Tuning an antibody Fv against a four helix bundle protein

The target is a four helix bundle protein from Bacteroidota: MKLEELNIYKSADEISDTIWSIVETWDYYKKDTLGKQLVRAADSISANIAEGYGRFFFKENRNFCSYSRGSLLETKNWLGKAFRRKMISNETYNSLIADLDSLHKSLNGYIKYIKQQASDKKPSKPIS

The starting Fv, with VH and VL each numbered sequentially, is: VH: QVQLVQSGAEVKKPGASVKVSCKASGYDFIYFRINWMRQAPGQGLEWMGWIYPLYLKFTYADKFQGRVTFTLDTSISTAYMELSRLRSDDTAVYYCARSLNILRGAIDYWGQGTLVTVSS VL: DVVMTQSPLSLPVTLGQPASISCRSSQSLPEFLSFLNLHWYLQKPGQSPQLLIYLVSTRFSGVPDRFSGSGSGTDFTLKISRVEAEDVGVYYCMQALQSKFTFGQGTKLEIK

The predicted pose of the binder on its target:
Amino acid sequence: MKLEELNIYKSADEISDTIWSIVETWDYYKKDTLGKQLVRAADSISANIAEGYGRFFFKENRNFCSYSRGSLLETKNWLGKAFRRKMISNETYNSLIADLDSLHKSLNGYIKYIKQQASDKKPSKPIS
Amino acid sequence: QVQLVQSGAEVKKPGASVKVSCKASGYDFIYFRINWMRQAPGQGLEWMGWIYPLYLKFTYADKFQGRVTFTLDTSISTAYMELSRLRSDDTAVYYCARSLNILRGAIDYWGQGTLVTVSS
Amino acid sequence: DVVMTQSPLSLPVTLGQPASISCRSSQSLPEFLSFLNLHWYLQKPGQSPQLLIYLVSTRFSGVPDRFSGSGSGTDFTLKISRVEAEDVGVYYCMQALQSKFTFGQGTKLEIK
């Protein structure tokens, strides 16, 4: 299975692109402060999934998925600040939080799946 | 608040094309997929595909490949579905509907439907 | 492609009694994928479909708590604890896989 076919990766990638598009509408001050932090955290979700997917050993893949989960929570933190500061609409904020919550649940399931594969002594790369 | 309003009913002859519009309001149009479904009289729901405005991505159901085209006008928050080479078994109510991120996958708000009748 | 099979296809129910609708997927997915992509819709007579339950078990906004969803793997269930007259219509399950959506055949619920 290709990385681009992995649903958690595709979802993280879509979320980060939505966040990029939102931040592009902000004035310079907001981009240069909150925007930088939010985009970096959001892009890190998919980047860590990708890095883990490229690792041979299941333990390495699991570790990067844990880093992705950390970046996911950081993204929620920055989105919360953007929302309270009236920098994103209510509908878009609620949708992004719900997307991140679903992705969090899927990441937890994927980490468990990787752990089970290690117990079965299979290669670290998941089969689609 | 979220609302999808479709164009009115159409009567077409076999071999013609039909274009159904779907105007969205109450949300940020470019961040959500628009799906197209149809329902023949007395039958179940059939998914035709989706369009994603942010990246202009499309997915057509295999059955409709080569006959269906999805387009957008983002300036008026409107999606379009065009079905060509119509047959009598294309008679159905056609729906547009918004869907969420792929992991949530749910279709949460539906248009009112557009009856397309294909008869000789 | 995934095939979604509902049972029963016709469901006459006495007002105030429970109802249960089953949905089976032709494909088993890894657990972290399958439970997130199963949704339930109600199409009342003469209306567009409306979302009832998404992500297997989460009620959509405004859906009464007498509706519940459950399941895992290939087998999913929608339950109505006490059927009311307004619950009449056709119920559809839907699963998303590989960015494609598949509806079940529908279950017509009627008051007998």

Every structure here is predicted, and each outcome comes from comparing computed interfaces rather than from a measurement.

Swap in VH F32H and VH Y52K, and the Fv ends up a far weaker predicted binder than the starting design, which stays the running best. Originally, VH Phe32 in CDR-H1 rests against target Ser95, and VH Tyr52 in CDR-H2 against target Glu14. The mutant cannot be placed reliably on the target, so there are no new contacts to read, and neither replacement can be blamed alone.

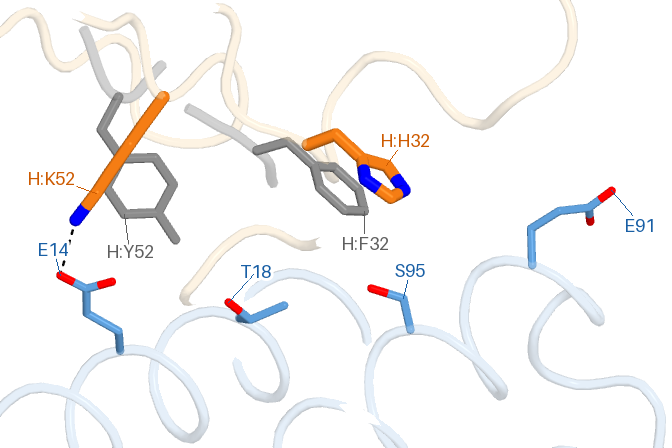
VH F32H and VH Y52K, with old side chains in gray, new ones in orange, and target Glu14, Thr18, Glu91 and Ser95 in blue. Each close-up shows one of several predicted models, with close polar atoms joined by dashes; the description keeps to bonds found in a majority of the models.

Computed against the running best, VL F101L is strongly negative for binding. VL Phe101 in CDR-L3 has no steady contact with the target, yet with leucine there the binding mode becomes uncertain. Contacts do not explain this, though the ring may support the surrounding loops.

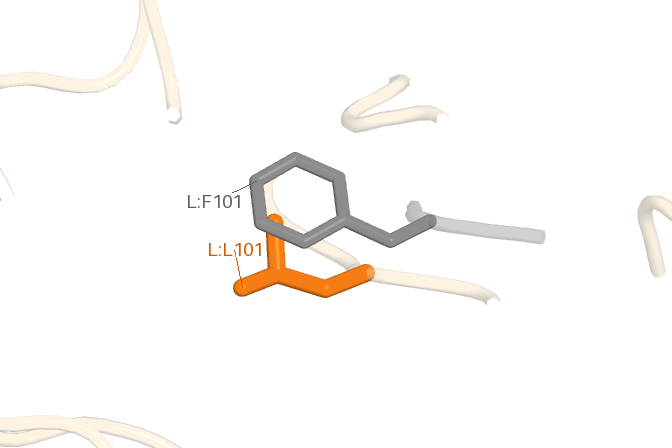
VL F101L, with no target residue close enough to be drawn.

The binder bearing VH N101T is predicted to stick about as well as the running best, and is not kept. VH Asn101 in CDR-H3 hydrogen-bonds to target Ser11 and Glu14 and touches Asp99. The shorter threonine lies against target Ser95 and Asp99 and hydrogen-bonds to the latter. The Fv shifts, and VH Ile102 leaves target Lys10 and Ser11 for Thr18 and Leu96, in what looks like an even trade.

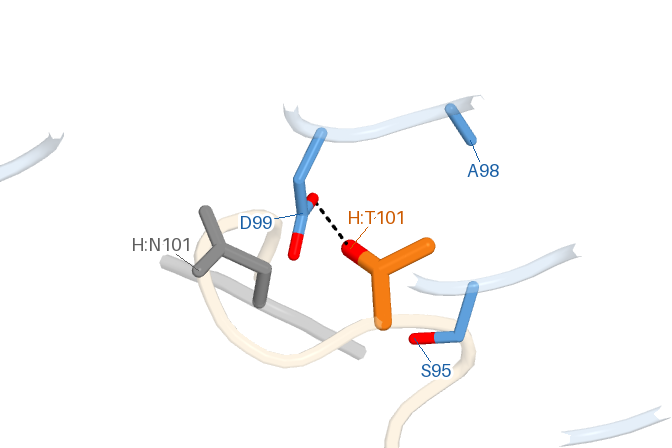
VH N101T near target Ser95, Ala98 and Asp99, with the old binder laid onto the new pose.

With VH Y52R and VL S99G, modelled binding comes out about equal to the running best, which stands. VH Arg52 keeps the tyrosine's contact with target Glu14 and adds a hydrogen bond to Thr18, while VL Gly99 gives up the serine's hydrogen bond to target Lys10. Gain and loss may cancel, or both may matter little.

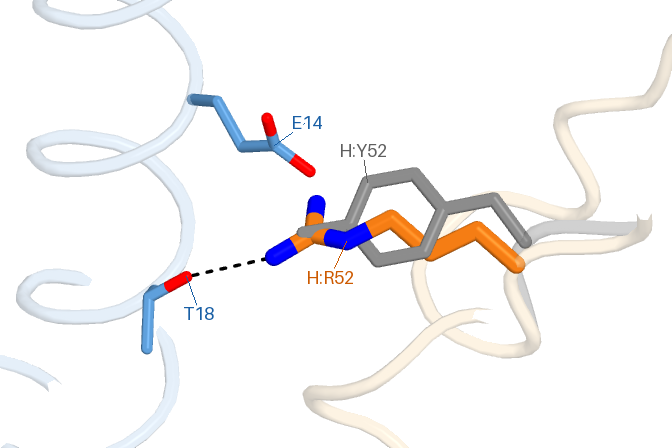
VH Y52R beside target Glu14 and Thr18.

The VH R104I mutant's predicted engagement with the target fades sharply. VH Arg104 in CDR-H3 forms a salt bridge with target Asp99, hydrogen-bonds to Ser95 and lies along Ala98 and Ser102. The nonpolar isoleucine keeps only the packing against target Ala98 and Ser102. The Fv also moves: VH Leu103 reaches target Glu14 and Ile15, but VH Tyr31 leaves target Thr18 and Thr92, and VH Asn101 loses its hydrogen bond to target Ser11. The cost may lie in this wider rearrangement.

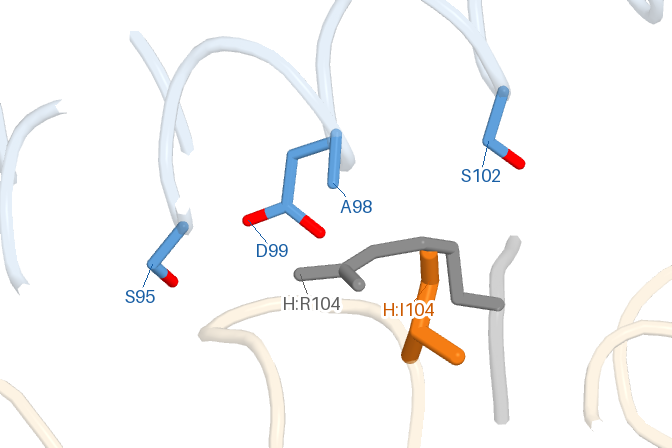
VH R104I among target Ser95, Ala98, Asp99 and Ser102.

Swap in VH R104T, and the Fv is expected to bind much like the running best, which again stands. Threonine only grazes target Ser102, so the arginine's salt bridge appears dispensable. The Fv shifts here too, with VH Tyr31 and VH Tyr55 losing contacts, but VH Val2 gains target Glu91 and VH Phe32 gains target Glu91 and Thr92, which may compensate.

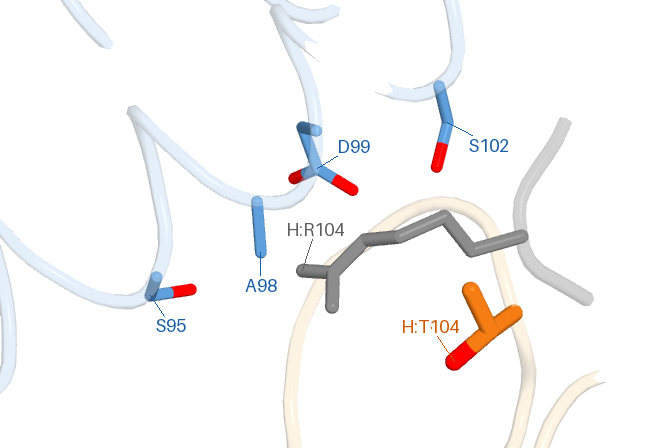
VH R104T among target Ser95, Ala98, Asp99 and Ser102.

Computed against the running best, the pair VH S99H and VH N101T is positive for binding, and both are carried forward. Neither serine nor histidine at VH position 99 contacts the target steadily. VH Thr101 again trades the asparagine's bonds to target Ser11 and Glu14 for one to Asp99. As the Fv resettles, VH Tyr31 and VH Tyr55 lose some packing, while VH Ile102 meets target Thr18 and Ser95 and bonds to that serine through its backbone. Since VH N101T alone is neutral, the histidine seems to contribute indirectly, perhaps by shaping CDR-H3 together with the threonine.

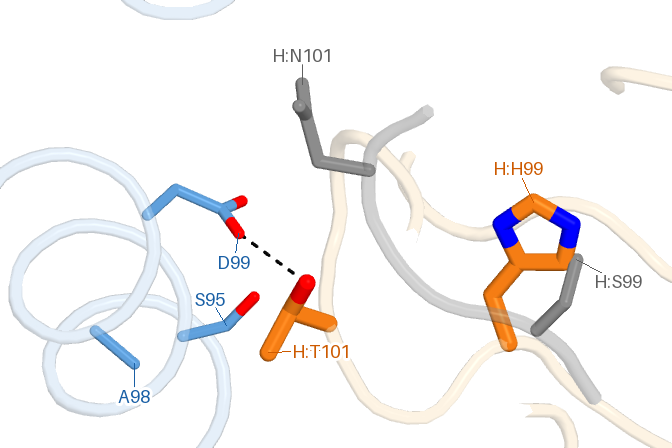
VH S99H and VH N101T with target Ser95, Ala98 and Asp99, the old binder laid onto the new pose.

The binder bearing VH T101R and VL F35Y is predicted to stick far worse than the running best. Beforehand, VH Thr101 fits against target Ser95 and Asp99, and VL Phe35 in CDR-L1 just brushes target Ser106. No trustworthy arrangement emerges for the mutant. Arginine looks attractive beside an aspartate but may be too long for this spot, although its effect cannot be separated from the tyrosine's.

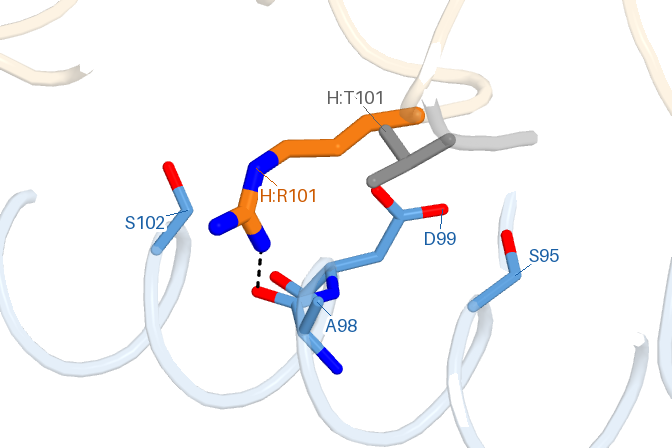
VH T101R near target Ser95, Ala98, Asp99 and Ser102.

With VH R98G and VH Y109W, computed binding comes out far weaker than for the running best. At opposite ends of CDR-H3, VH Arg98 forms a salt bridge with target Glu91 and VH Tyr109 lightly touches the same glutamate. Neither new residue holds a target contact, and VH Arg104 now sits near the like charge of target Lys10. The lost salt bridge and this repulsion are plausible causes, but the bulkier tryptophan may also play a part.

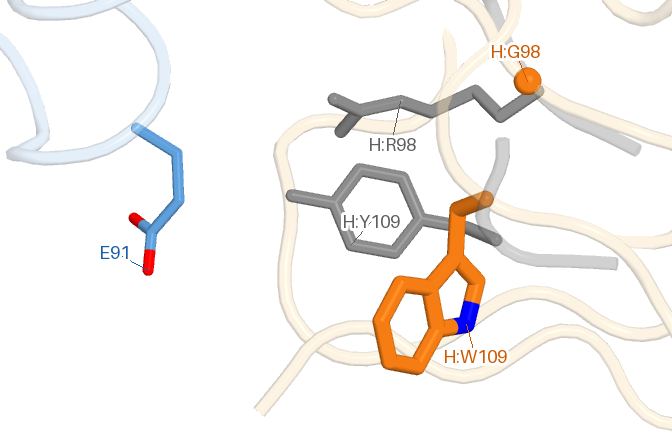
VH R98G and VH Y109W with target Glu91.

For the mutant combining VH R98G and VL L33F, predicted engagement fades steeply. In the running best, VH Arg98 pairs with target Glu91 and VL Leu33 leans on target Asn7, whereas the mutant finds no dependable placement. Both mutants containing VH R98G fare badly, which suggests that the arginine matters, though neither tests it alone.

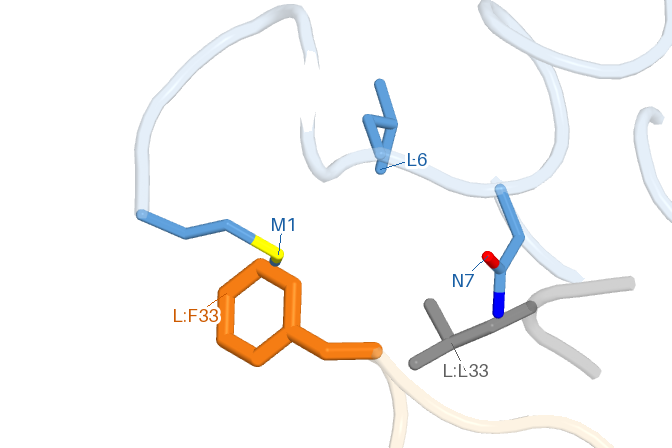
VL L33F near target Met1, Leu6 and Asn7, with the mutant laid onto the earlier design's pose.

Swap VH R104I into the current running best, and the Fv ends up a stronger predicted binder, so the replacement is carried forward. In this background VH Arg104 only skims target Asp99, whereas VH Ile104 hydrogen-bonds to it through the backbone. The same replacement is very costly in the starting design. A reasonable inference is that, after VH S99H and VH N101T, the arginine has little left to contribute and the resettled loop can accommodate isoleucine.

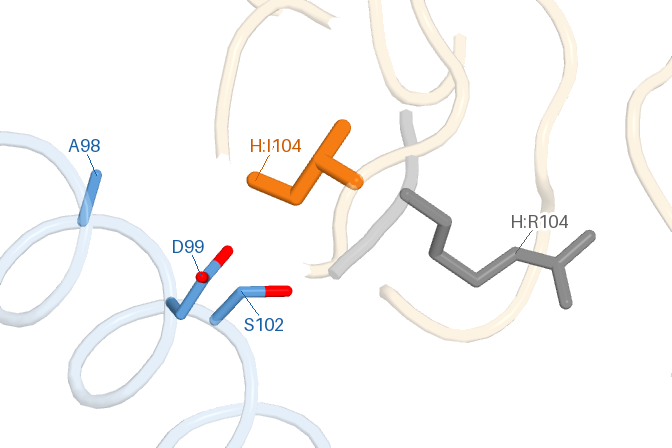
VH R104I beside target Ala98, Asp99 and Ser102.

Computed against the running best, VL S34A is positive for binding and is also kept. VL Ser34 in CDR-L1 hydrogen-bonds to the target backbone at Ser102 and Ser106. Alanine lacks the hydroxyl, but bonds to target Ser102 through its own backbone and nestles against target Leu103, a nonpolar neighbor that probably suits a methyl group. Elsewhere, hydrogen bonds form from VH Tyr31 to target Thr25, VH Tyr55 to target Ser21 and the VL Glu31 backbone to target Asn7, while VH Ile102 and VH Leu103 give up some contacts. The benefit may therefore be spread across the interface.

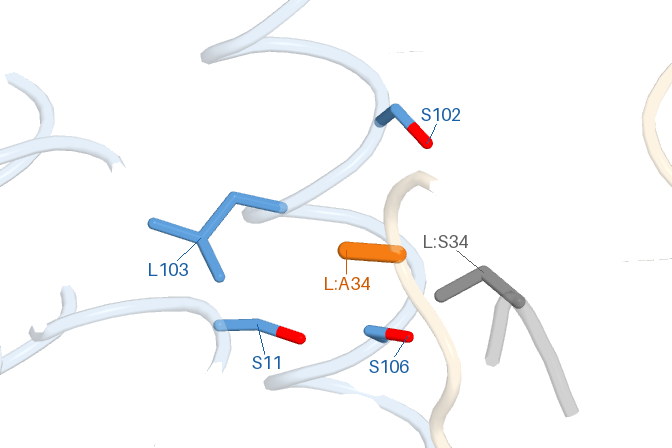
VL S34A with target Ser11, Ser102, Leu103 and Ser106, the old binder laid onto the new pose.

The binder bearing VH R33Y is expected to stick worse than the running best. VH Arg33 in CDR-H1 forms a salt bridge with target Glu14, to which tyrosine offers only a hydrogen bond. VH Lys57 takes over the charge pairing, but hydrogen bonds from VH Tyr31, VH Tyr55 and VH Ile102 to the target disappear. A positive charge supplied from VH position 33 seems to seat the Fv better.

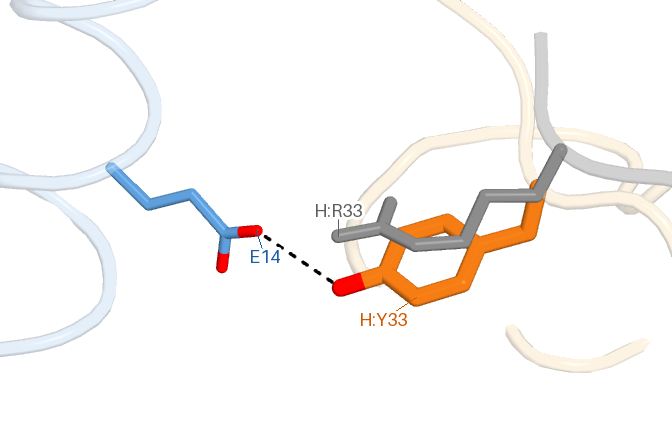
VH R33Y beside target Glu14.

With VH Y55K, predicted binding comes out about equal to the running best, and the replacement is not kept. The tyrosine's hydrogen bond to target Ser21 gives way to a salt bridge with target Asp17. Meanwhile VH Tyr31 loses its bond to target Thr25, and VL Phe35 trades target Ile15 for Ser102 and Leu103. The new charge pair apparently does no more than repay what is lost.

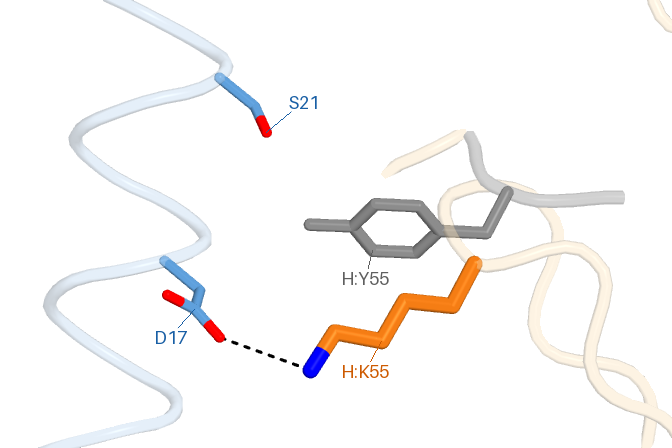
VH Y55K beside target Asp17 and Ser21.

The overall best design carries VH S99H, VH N101T, VH R104I and VL S34A. Its interface is modelled with confidence, and it is predicted to bind far better than the start.

Its sequence is: VH: QVQLVQSGAEVKKPGASVKVSCKASGYDFIYFRINWMRQAPGQGLEWMGWIYPLYLKFTYADKFQGRVTFTLDTSISTAYMELSRLRSDDTAVYYCARHLTILIGAIDYWGQGTLVTVSS VL: DVVMTQSPLSLPVTLGQPASISCRSSQSLPEFLAFLNLHWYLQKPGQSPQLLIYLVSTRFSGVPDRFSGSGSGTDFTLKISRVEAEDVGVYYCMQALQSKFTFGQGTKLEIK

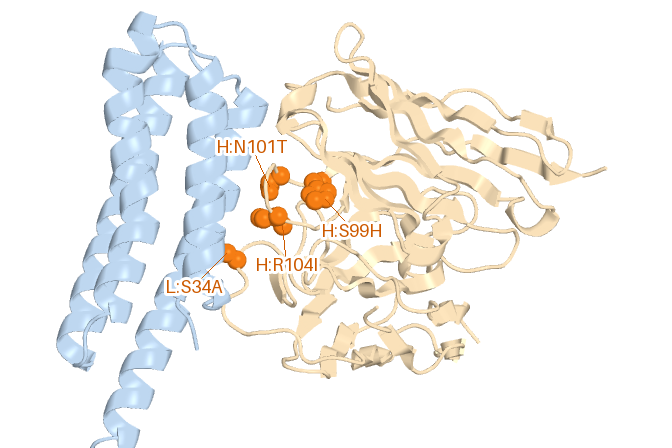
The whole final complex, with the target in pale blue, the binder in pale orange and the side chains that differ from the start as orange spheres.

Against this target, the predictions favor arginine at VH position 33 facing target Glu14 and, less certainly, at VH position 98 facing target Glu91. They favor a CDR-H3 that grips target Ser95 and Asp99 through a small polar residue, VH Thr101, accompanied by VH His99, and through the backbone of the nonpolar VH Ile102, Leu103 and Ile104. In CDR-L1, they favor a small nonpolar side chain at VL position 34, against target Leu103. The rings of VH Tyr31, VH Phe32, VL Phe32 and VL Phe35 supply further packing, though none is tested alone, and VH position 55 accepts tyrosine or lysine.

The predictions argue against giving up those arginines, shrinking VL Phe101 to leucine, or placing isoleucine at VH position 104 in the original loop. They also disfavor the pairs VH F32H with VH Y52K and VH T101R with VL F35Y. An added salt bridge does not guarantee a predicted gain, so each replacement is best judged by how the whole Fv settles around it.